# Substitutions in a minibinder against a type I restriction enzyme R protein N-terminal domain-containing protein

The surface that the binder covered combined a helical stretch, strands and neighbouring loops, offering aromatic rings, accessible backbone groups and positively charged side chains. It belonged to a type I restriction enzyme R protein N-terminal domain-containing protein.

Target sequence: MQTLNFPTYEFRFKNNENKRYIFDMIRKKFVVLTPEEWVRQHVVHFLLQDRKYPQSLMSVERRIQVNHLTKRYDIVIYRPDGSIFLVVECKAPQVAITQEVFDQIARYNLTLKSENLMVTNGLQHIFYQIDYHRKAYIFLRELPYFYPQNENQKNMTNL

Starting binder, with 65 residues and three helices: MNRATAREELIASFVRFMKDPTDEAYEDLNRAMRRFQSLPGLSDEEQQRLMREVFRESERILREQ

A model of the two together, with the target as the first chain:
């Protein structure tokens, strides 16, 4: 498995019929380990362990209805009031982050109106917000904290 | 500032940011984006078209390097 630009995490694996599976603690099941899934699971662990995002507010590959179509989102973090705090799009490490990725997230986010967005291929990470009036991006140096952080917590890992 | 200059600055700043995301690269990119957002006389459709062009040209440049 390729080394990603994330901290090292402890994952659960199993093998079945010459395929390797990785445990997804959000979906509560083993899923086939692909290069993209490897990236997605690193994001899940990063958000939970290094950013202390609440596990109960995270969904992975959930289907959401947008304009009469059902769309599947990689990772969504909600606020307790049901609004969306973060949407993440994960790509395999060999896939370049392209205009099509940004357009895809922006189009879906016109309905969801997430506060924050993330695109990653596991090697390069882009954090941003959308100015919905001008449809322009505001790029962030790091993911925002879900809760306000004191000075002692600012030593958390940055990507 | 005119559209061509704003486009060129945004492309250059995005390419630099993607190659080496230093604090200066973030500052330059967000400054270029604010200048683009301030362009007079753009409809929403025109602004979206220009953004697609910026990212497409940036991607082309990044692939060639």
């Amino acid at each position: 498995m390729q080394t990603l630009n994330f901290p090292t995490y402890e994952f659960r694996f199993k093998n079945n019929e010459n395929k390797r599976y990785i445990f997804d603690m959000i979906r509560k099941k083993f899923v086939v380990l692909t290069p993209e899934e490897w990236v997605r699971q690193h994001v899940v662990h990063f958000l939970l362990q290094d950013r202390k995002y609440p596990q109960s507010l995270m969904s992975v590959e959930r289907r959401i209805q947008v304009n009469h179509l059902t769309k599947r989102y990689d990772i969504v973090i909600y606020r307790p009031d049901g609004s969306i705090f973060l949407v993440v799009e994960c790509k395999a490490p060999q896939v370049a982050i392209t205009q099509e990725v940004f357009d895809q997230i922006a189009r879906y986010n016109l309905t969801l109106k997430s506060e924050n967005l993330m695109v990653t291929n596991g090697l390069q990470h882009i954090f941003y917000q959308i100015d919905y009036h001008r449809k322009a991006y505001i790029f962030l140096r790091e993911l925002p904290y879900f809760y306000p952080q004191n000075e002692n917590q600012k030593n958390m890992t940055n990507l | 500032m005119n559209r061509a200059t704003a486009r060129e600055e945004l492309i250059a700043s995005f390419v630099r940011f993607m190659k080496d995301p230093t604090d200066e690269a973030y500052e330059d990119l967000n400054r270029a984006m604010r200048r683009f957002q301030s362009l007079p006389g753009l409809s929403d459709e025109e602004q979206q078209r220009l953004m697609r062009e910026v990212f497409r040209e940036s991607e082309r440049i990044l692939r060639e390097q």

All structures and outcomes were computed rather than measured, with each effect inferred by comparing predicted interfaces. Every variant was made from, and judged against, the best design so far, called the parent.

## Variant 1: R56W

My read on R56W was that it probably made no real difference to predicted affinity. In the binder's third helix, arginine had only grazed target Q99, whereas tryptophan lay against target F102. Binder M18 also reached target T98, but binder F14 left target F102 and binder E59 left T98. These gains and losses may have cancelled, and the parent stayed.

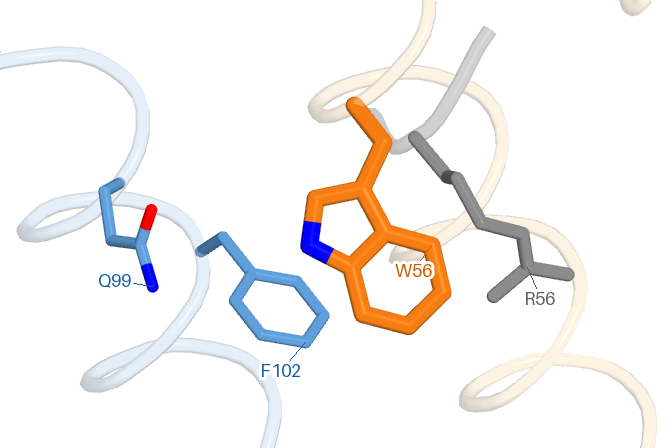
R56W, with the old side chain in gray, the new one in orange, and target Q99 and F102 in blue. Only one of the repeated predictions is pictured each time, with dashes for its possible hydrogen bonds; the text follows the consensus of the predictions, so the two can differ.

## Variant 2: L29Y

Predicted binding after L29Y was far weaker. Leucine in the second helix had rested against target F139, and with tyrosine the binder could not be placed reliably. A larger ring with a polar hydroxyl may not have fitted beside that phenylalanine. Leucine was retained.

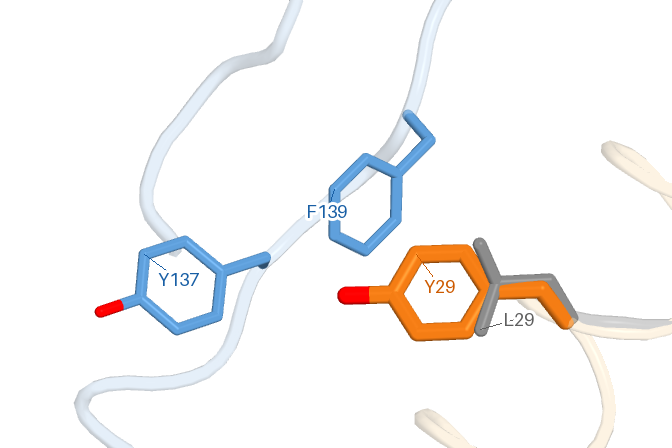
L29Y laid onto the parent's pose, with target Y137 and F139.

## Variant 3: Q48L

Modelled engagement of the target intensified with Q48L. Glutamine in the third helix had made only glancing contact with target K135, while leucine settled against A106 on the target's helical stretch. A nonpolar side chain plausibly suited alanine's methyl group better than an amide could. Elsewhere, binder F55 gained target V101, and binder F14 traded target F102 for T98. This variant became the parent.

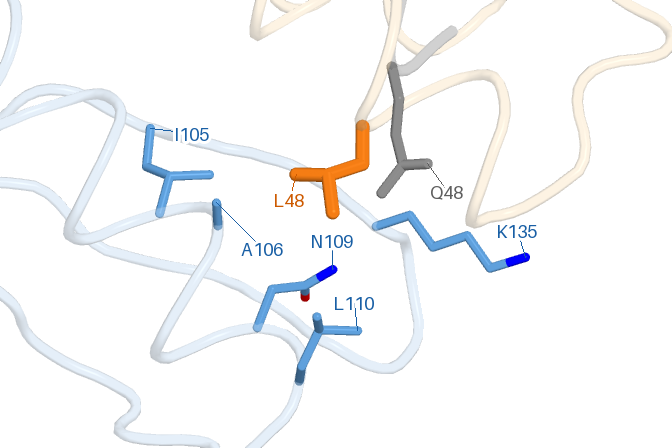
Q48L among target I105, A106, N109, L110 and K135.

## Variant 4: D23W

Computed affinity following D23W turned out lower. Aspartate in the second helix had formed a salt bridge with target R141. Tryptophan lay against the same arginine but offered no opposite charge, which probably explained the loss. Binder E59 also switched from packing against target T98 to hydrogen bonding with it. The substitution was dropped.

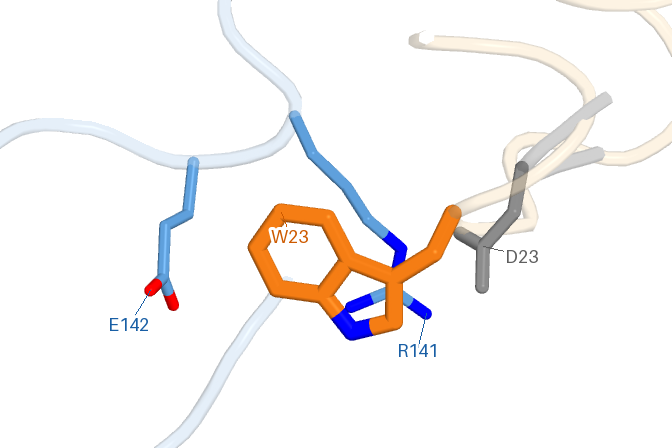
D23W beside target R141 and E142.

## Variant 5: N30K+Q37E

I read N30K+Q37E as a probable large loss in predicted affinity. In the parent's second helix, N30 had hydrogen bonded to the backbone of target F139 and touched both I138 and F139, while binder Q37 lay against target A136. The variant gave no dependable arrangement of the two chains. Either new charge might have disturbed the fit along this strand, but their effects could not be separated, and neither was kept.

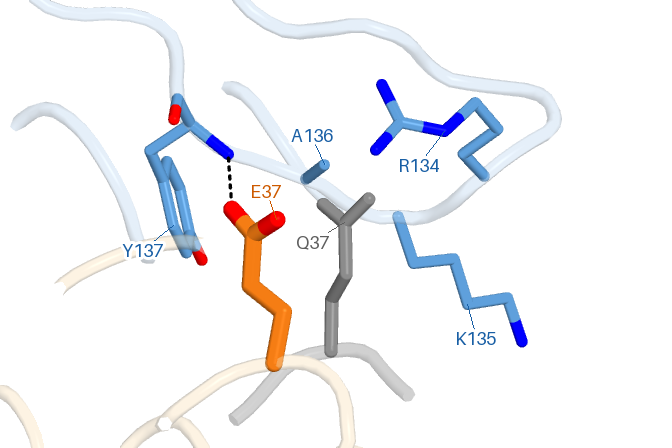
Q37E with target R134, K135, A136 and Y137.

## Variant 6: M33E+F55Y

Binding after M33E+F55Y was expected to be much weaker. Binder M33, in the second helix, had nestled against target Y137 and F139, and binder F55, in the third, against target V101, F102 and I105. Both substitutions brought polar groups to largely hydrophobic contacts, a plausible cost. The variant's placement was too uncertain to assign blame, and the parent stood.

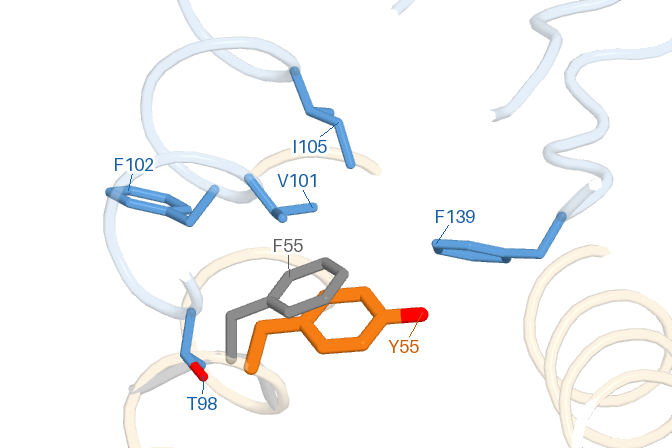
F55Y superimposed on the parent's pose, with target T98, V101, F102, I105 and F139.

## Variant 7: N30D

Predicted engagement by the N30D variant waned sharply, and no convincing complex emerged. Aspartate has nearly the shape of asparagine, but it is charged and its side chain cannot donate a hydrogen bond. The result suggested that the contact with the backbone of target F139 depended on a neutral amide, so asparagine stayed.

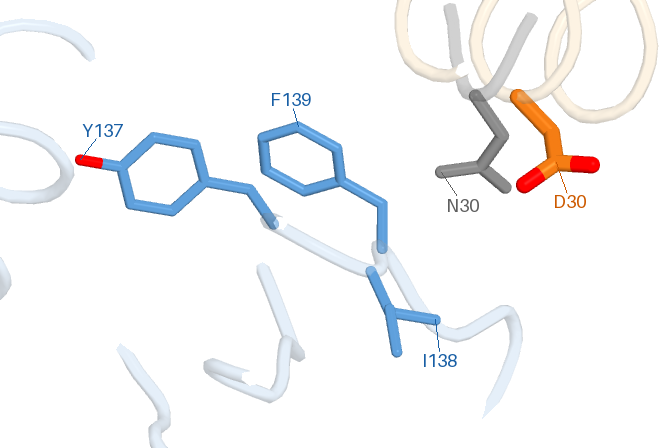
N30D alongside target Y137, I138 and F139.

## Variant 8: M18L

Modelled affinity following M18L came out essentially unchanged. At this first-helix position, both residues touched target I126 and hydrogen bonded through their own backbone to target Q124. Leucine apparently supplied an equivalent nonpolar surface, and the parent kept methionine.

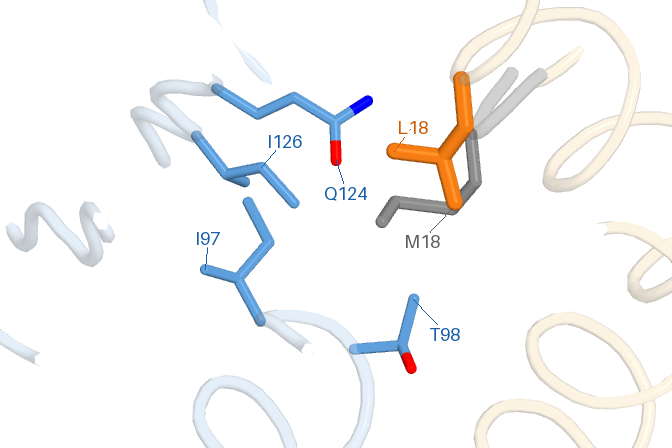
M18L near target I97, T98, Q124 and I126.

## Variant 9: M33Y

My reading of M33Y was a likely steep fall in computed affinity. Methionine had fitted against target Y137 and F139, whereas tyrosine left the binder without a trustworthy position. A flexible, nonpolar chain could probably adapt to those rings in a way that a rigid, bulkier one could not. Methionine remained.

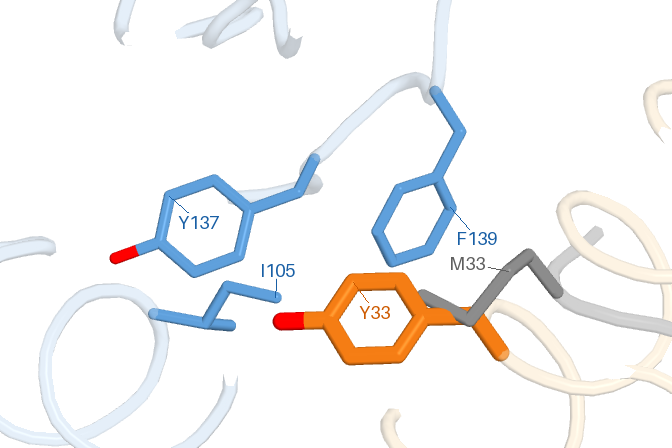
M33Y with target I105, Y137 and F139.

## Variant 10: L48F

Predicted binding after L48F was about the same. Phenylalanine preserved leucine's contact with target A106 and also reached target F102. The extra contact brought no evident benefit, suggesting that leucine already provided enough hydrophobic surface, and L48 was carried on.

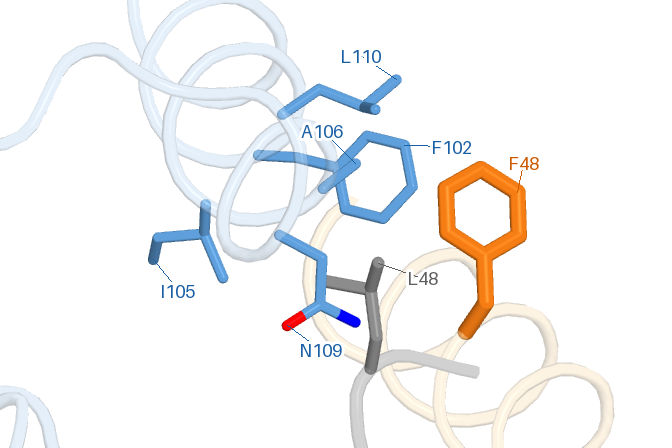
L48F among target F102, I105, A106, N109 and L110.

## Variant 11: D23Q

Modelled engagement fell away markedly with D23Q. Glutamine removed the charge that had paired with target R141, and the binding arrangement became uncertain. Together with D23W, this pointed to the value of the salt bridge, although the contacts did not show why glutamine fared worse than tryptophan. Aspartate was kept.

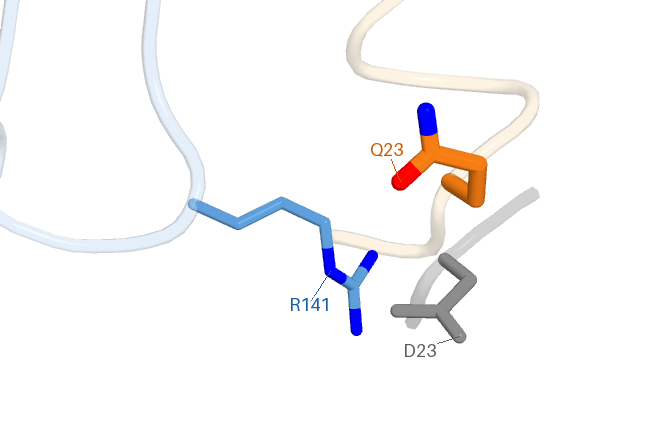
D23Q next to target R141.

## Variant 12: N30S+D44E

Expected affinity following N30S+D44E proved far lower, with no reliable model of the complex. Serine may have been too short to reproduce asparagine's hydrogen bond to the backbone of target F139. In the third helix, D44 had formed a salt bridge with target K135, and glutamate kept that charge on a longer chain. The earlier N30D result cast suspicion on serine without proving it responsible. Both substitutions were discarded.

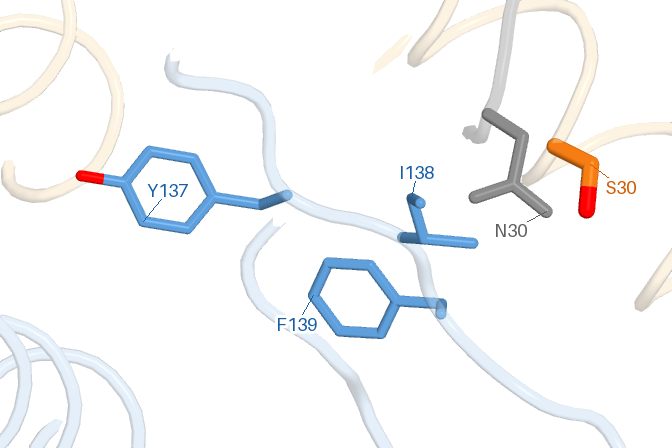
N30S beside target Y137, I138 and F139.

## Variant 13: I11T+E59D

I read I11T+E59D as a probable large gain in predicted affinity. Position 11, in the binder's first helix, made no persistent contact with the target as either isoleucine or the smaller, more polar threonine. In the third helix, E59 had touched target T98 and Q99, while the shorter aspartate touched only T98. These contacts did not explain the improvement, and neither substitution could be credited alone. Both entered the new parent.

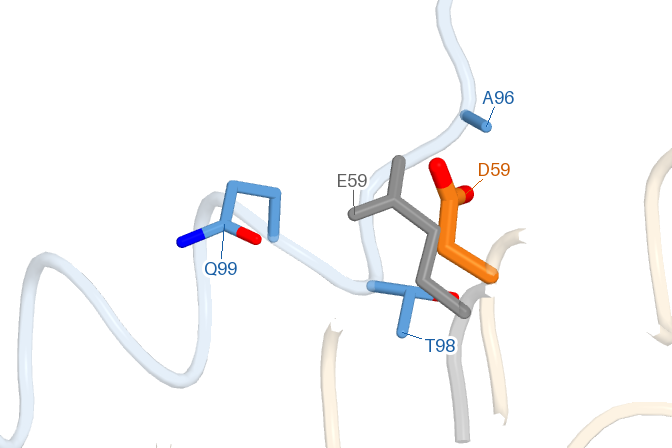
E59D with target A96, T98 and Q99.

## Variant 14: M18H

Computed binding after M18H was much weaker. Histidine touched and hydrogen bonded to target Q124 but gave up methionine's contact with target I126, and binder M51 lost target Y137. Since leucine had preserved the I126 contact and been tolerated, nonpolar packing there seemed important. The parent was retained.

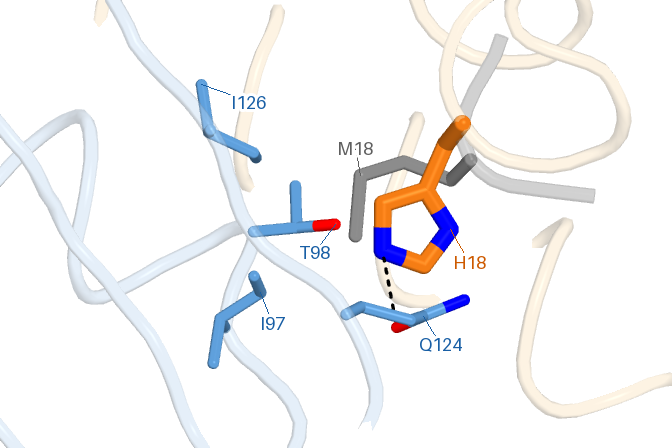
M18H near target I97, T98, Q124 and I126.

## Variant 15: D44T

Predicted engagement by the D44T variant persisted almost unchanged. Aspartate's salt bridge with target K135 disappeared, and threonine merely brushed target N109 and K135. This ion pair apparently contributed little, perhaps because its attraction scarcely repaid the cost of displacing water. With no advantage to threonine, D44 stayed.

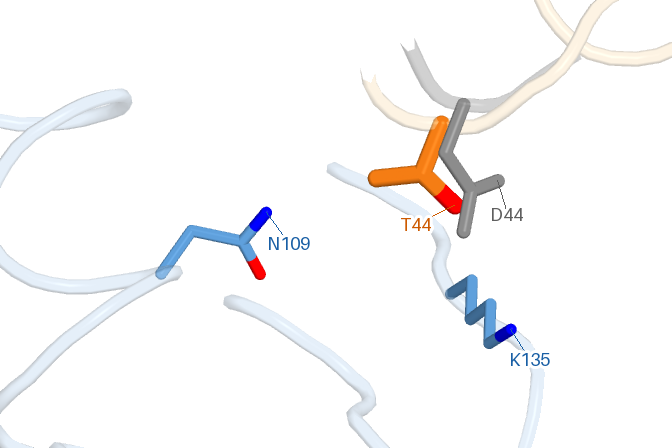
D44T with target N109 and K135.

## Variant 16: Q47E

Modelled affinity following Q47E turned out higher. Glutamine in the third helix had only skimmed target Y137, whereas the similarly sized glutamate formed a salt bridge with target K135. Given the indifference to D44T, binder position 47 may have offered a better approach to that lysine. This variant became the parent.

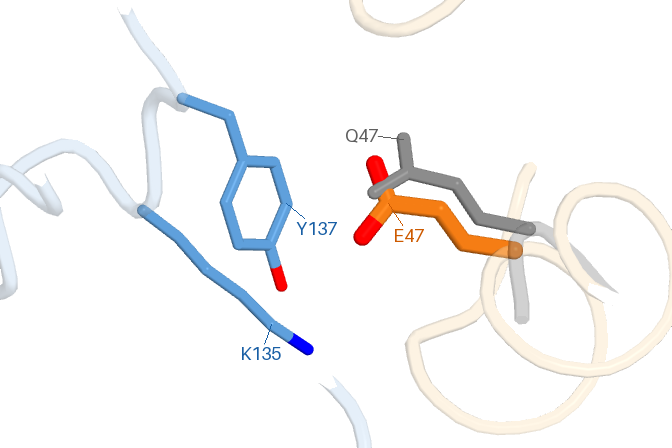
Q47E beside target K135 and Y137.

## Variant 17: F55H

My read on F55H was that predicted affinity probably dropped a long way. Phenylalanine had covered target T98, V101 and F102; histidine kept T98 and F102 but exchanged V101 for Q99. Along the same helix, binder M51, R52 and D59 lost target Y137, F102 and T98, respectively. New contacts from binder F14, F17 and N30 to target F102, I126 and I138 did not compensate. The smaller, more polar ring may have unsettled the third helix, and it was not adopted.

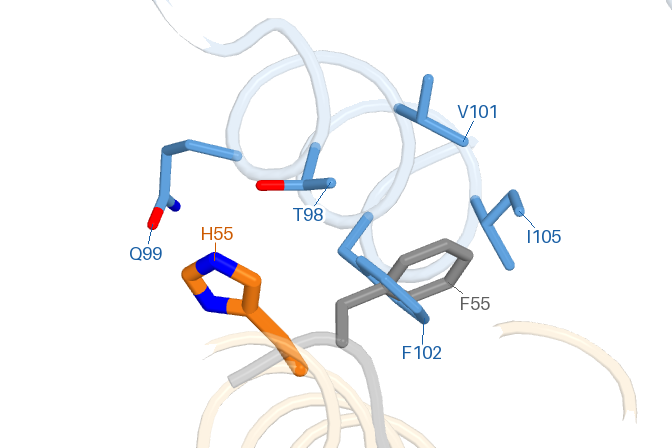
F55H among target T98, Q99, V101, F102 and I105.

## The final design and what the target favored

The best design carried I11T+Q47E+Q48L+E59D. Its interface was modelled with confidence, and its predicted binding was far better than that of the starting design.

Final sequence: MNRATAREELTASFVRFMKDPTDEAYEDLNRAMRRFQSLPGLSDEEELRLMREVFRESDRILREQ

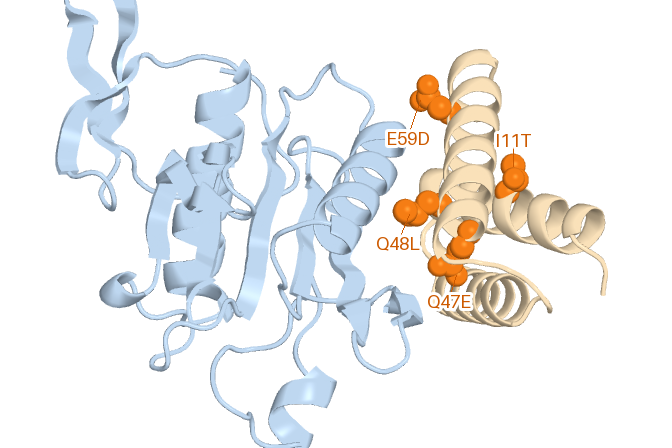
The whole final complex, with the target in pale blue, the binder in pale orange, and side chains that differ from the start as orange spheres.

The predictions favored a closely fitted second helix along the target strand bearing Y137 and F139. There the binder did best with nonpolar, nonaromatic side chains at L29 and M33, a neutral amide at N30 for the target backbone, and a negative charge at D23 for target R141. Binder Y26, E27 and Q37 also made contacts along this stretch, but none was tested alone.

Elsewhere on the binder, the predictions favored methionine or leucine at 18 against target I126, phenylalanine at 55 against target V101 and F102, leucine or phenylalanine at 48, and glutamate at 47 for target K135. Binder T11 and D59 were supported only as a pair. The choices to avoid were tyrosine at 29 or 33, histidine at 18 or 55, loss of the charge at 23, and replacement of asparagine at 30. Extra aromatic bulk at 48 or 56 brought no predicted gain.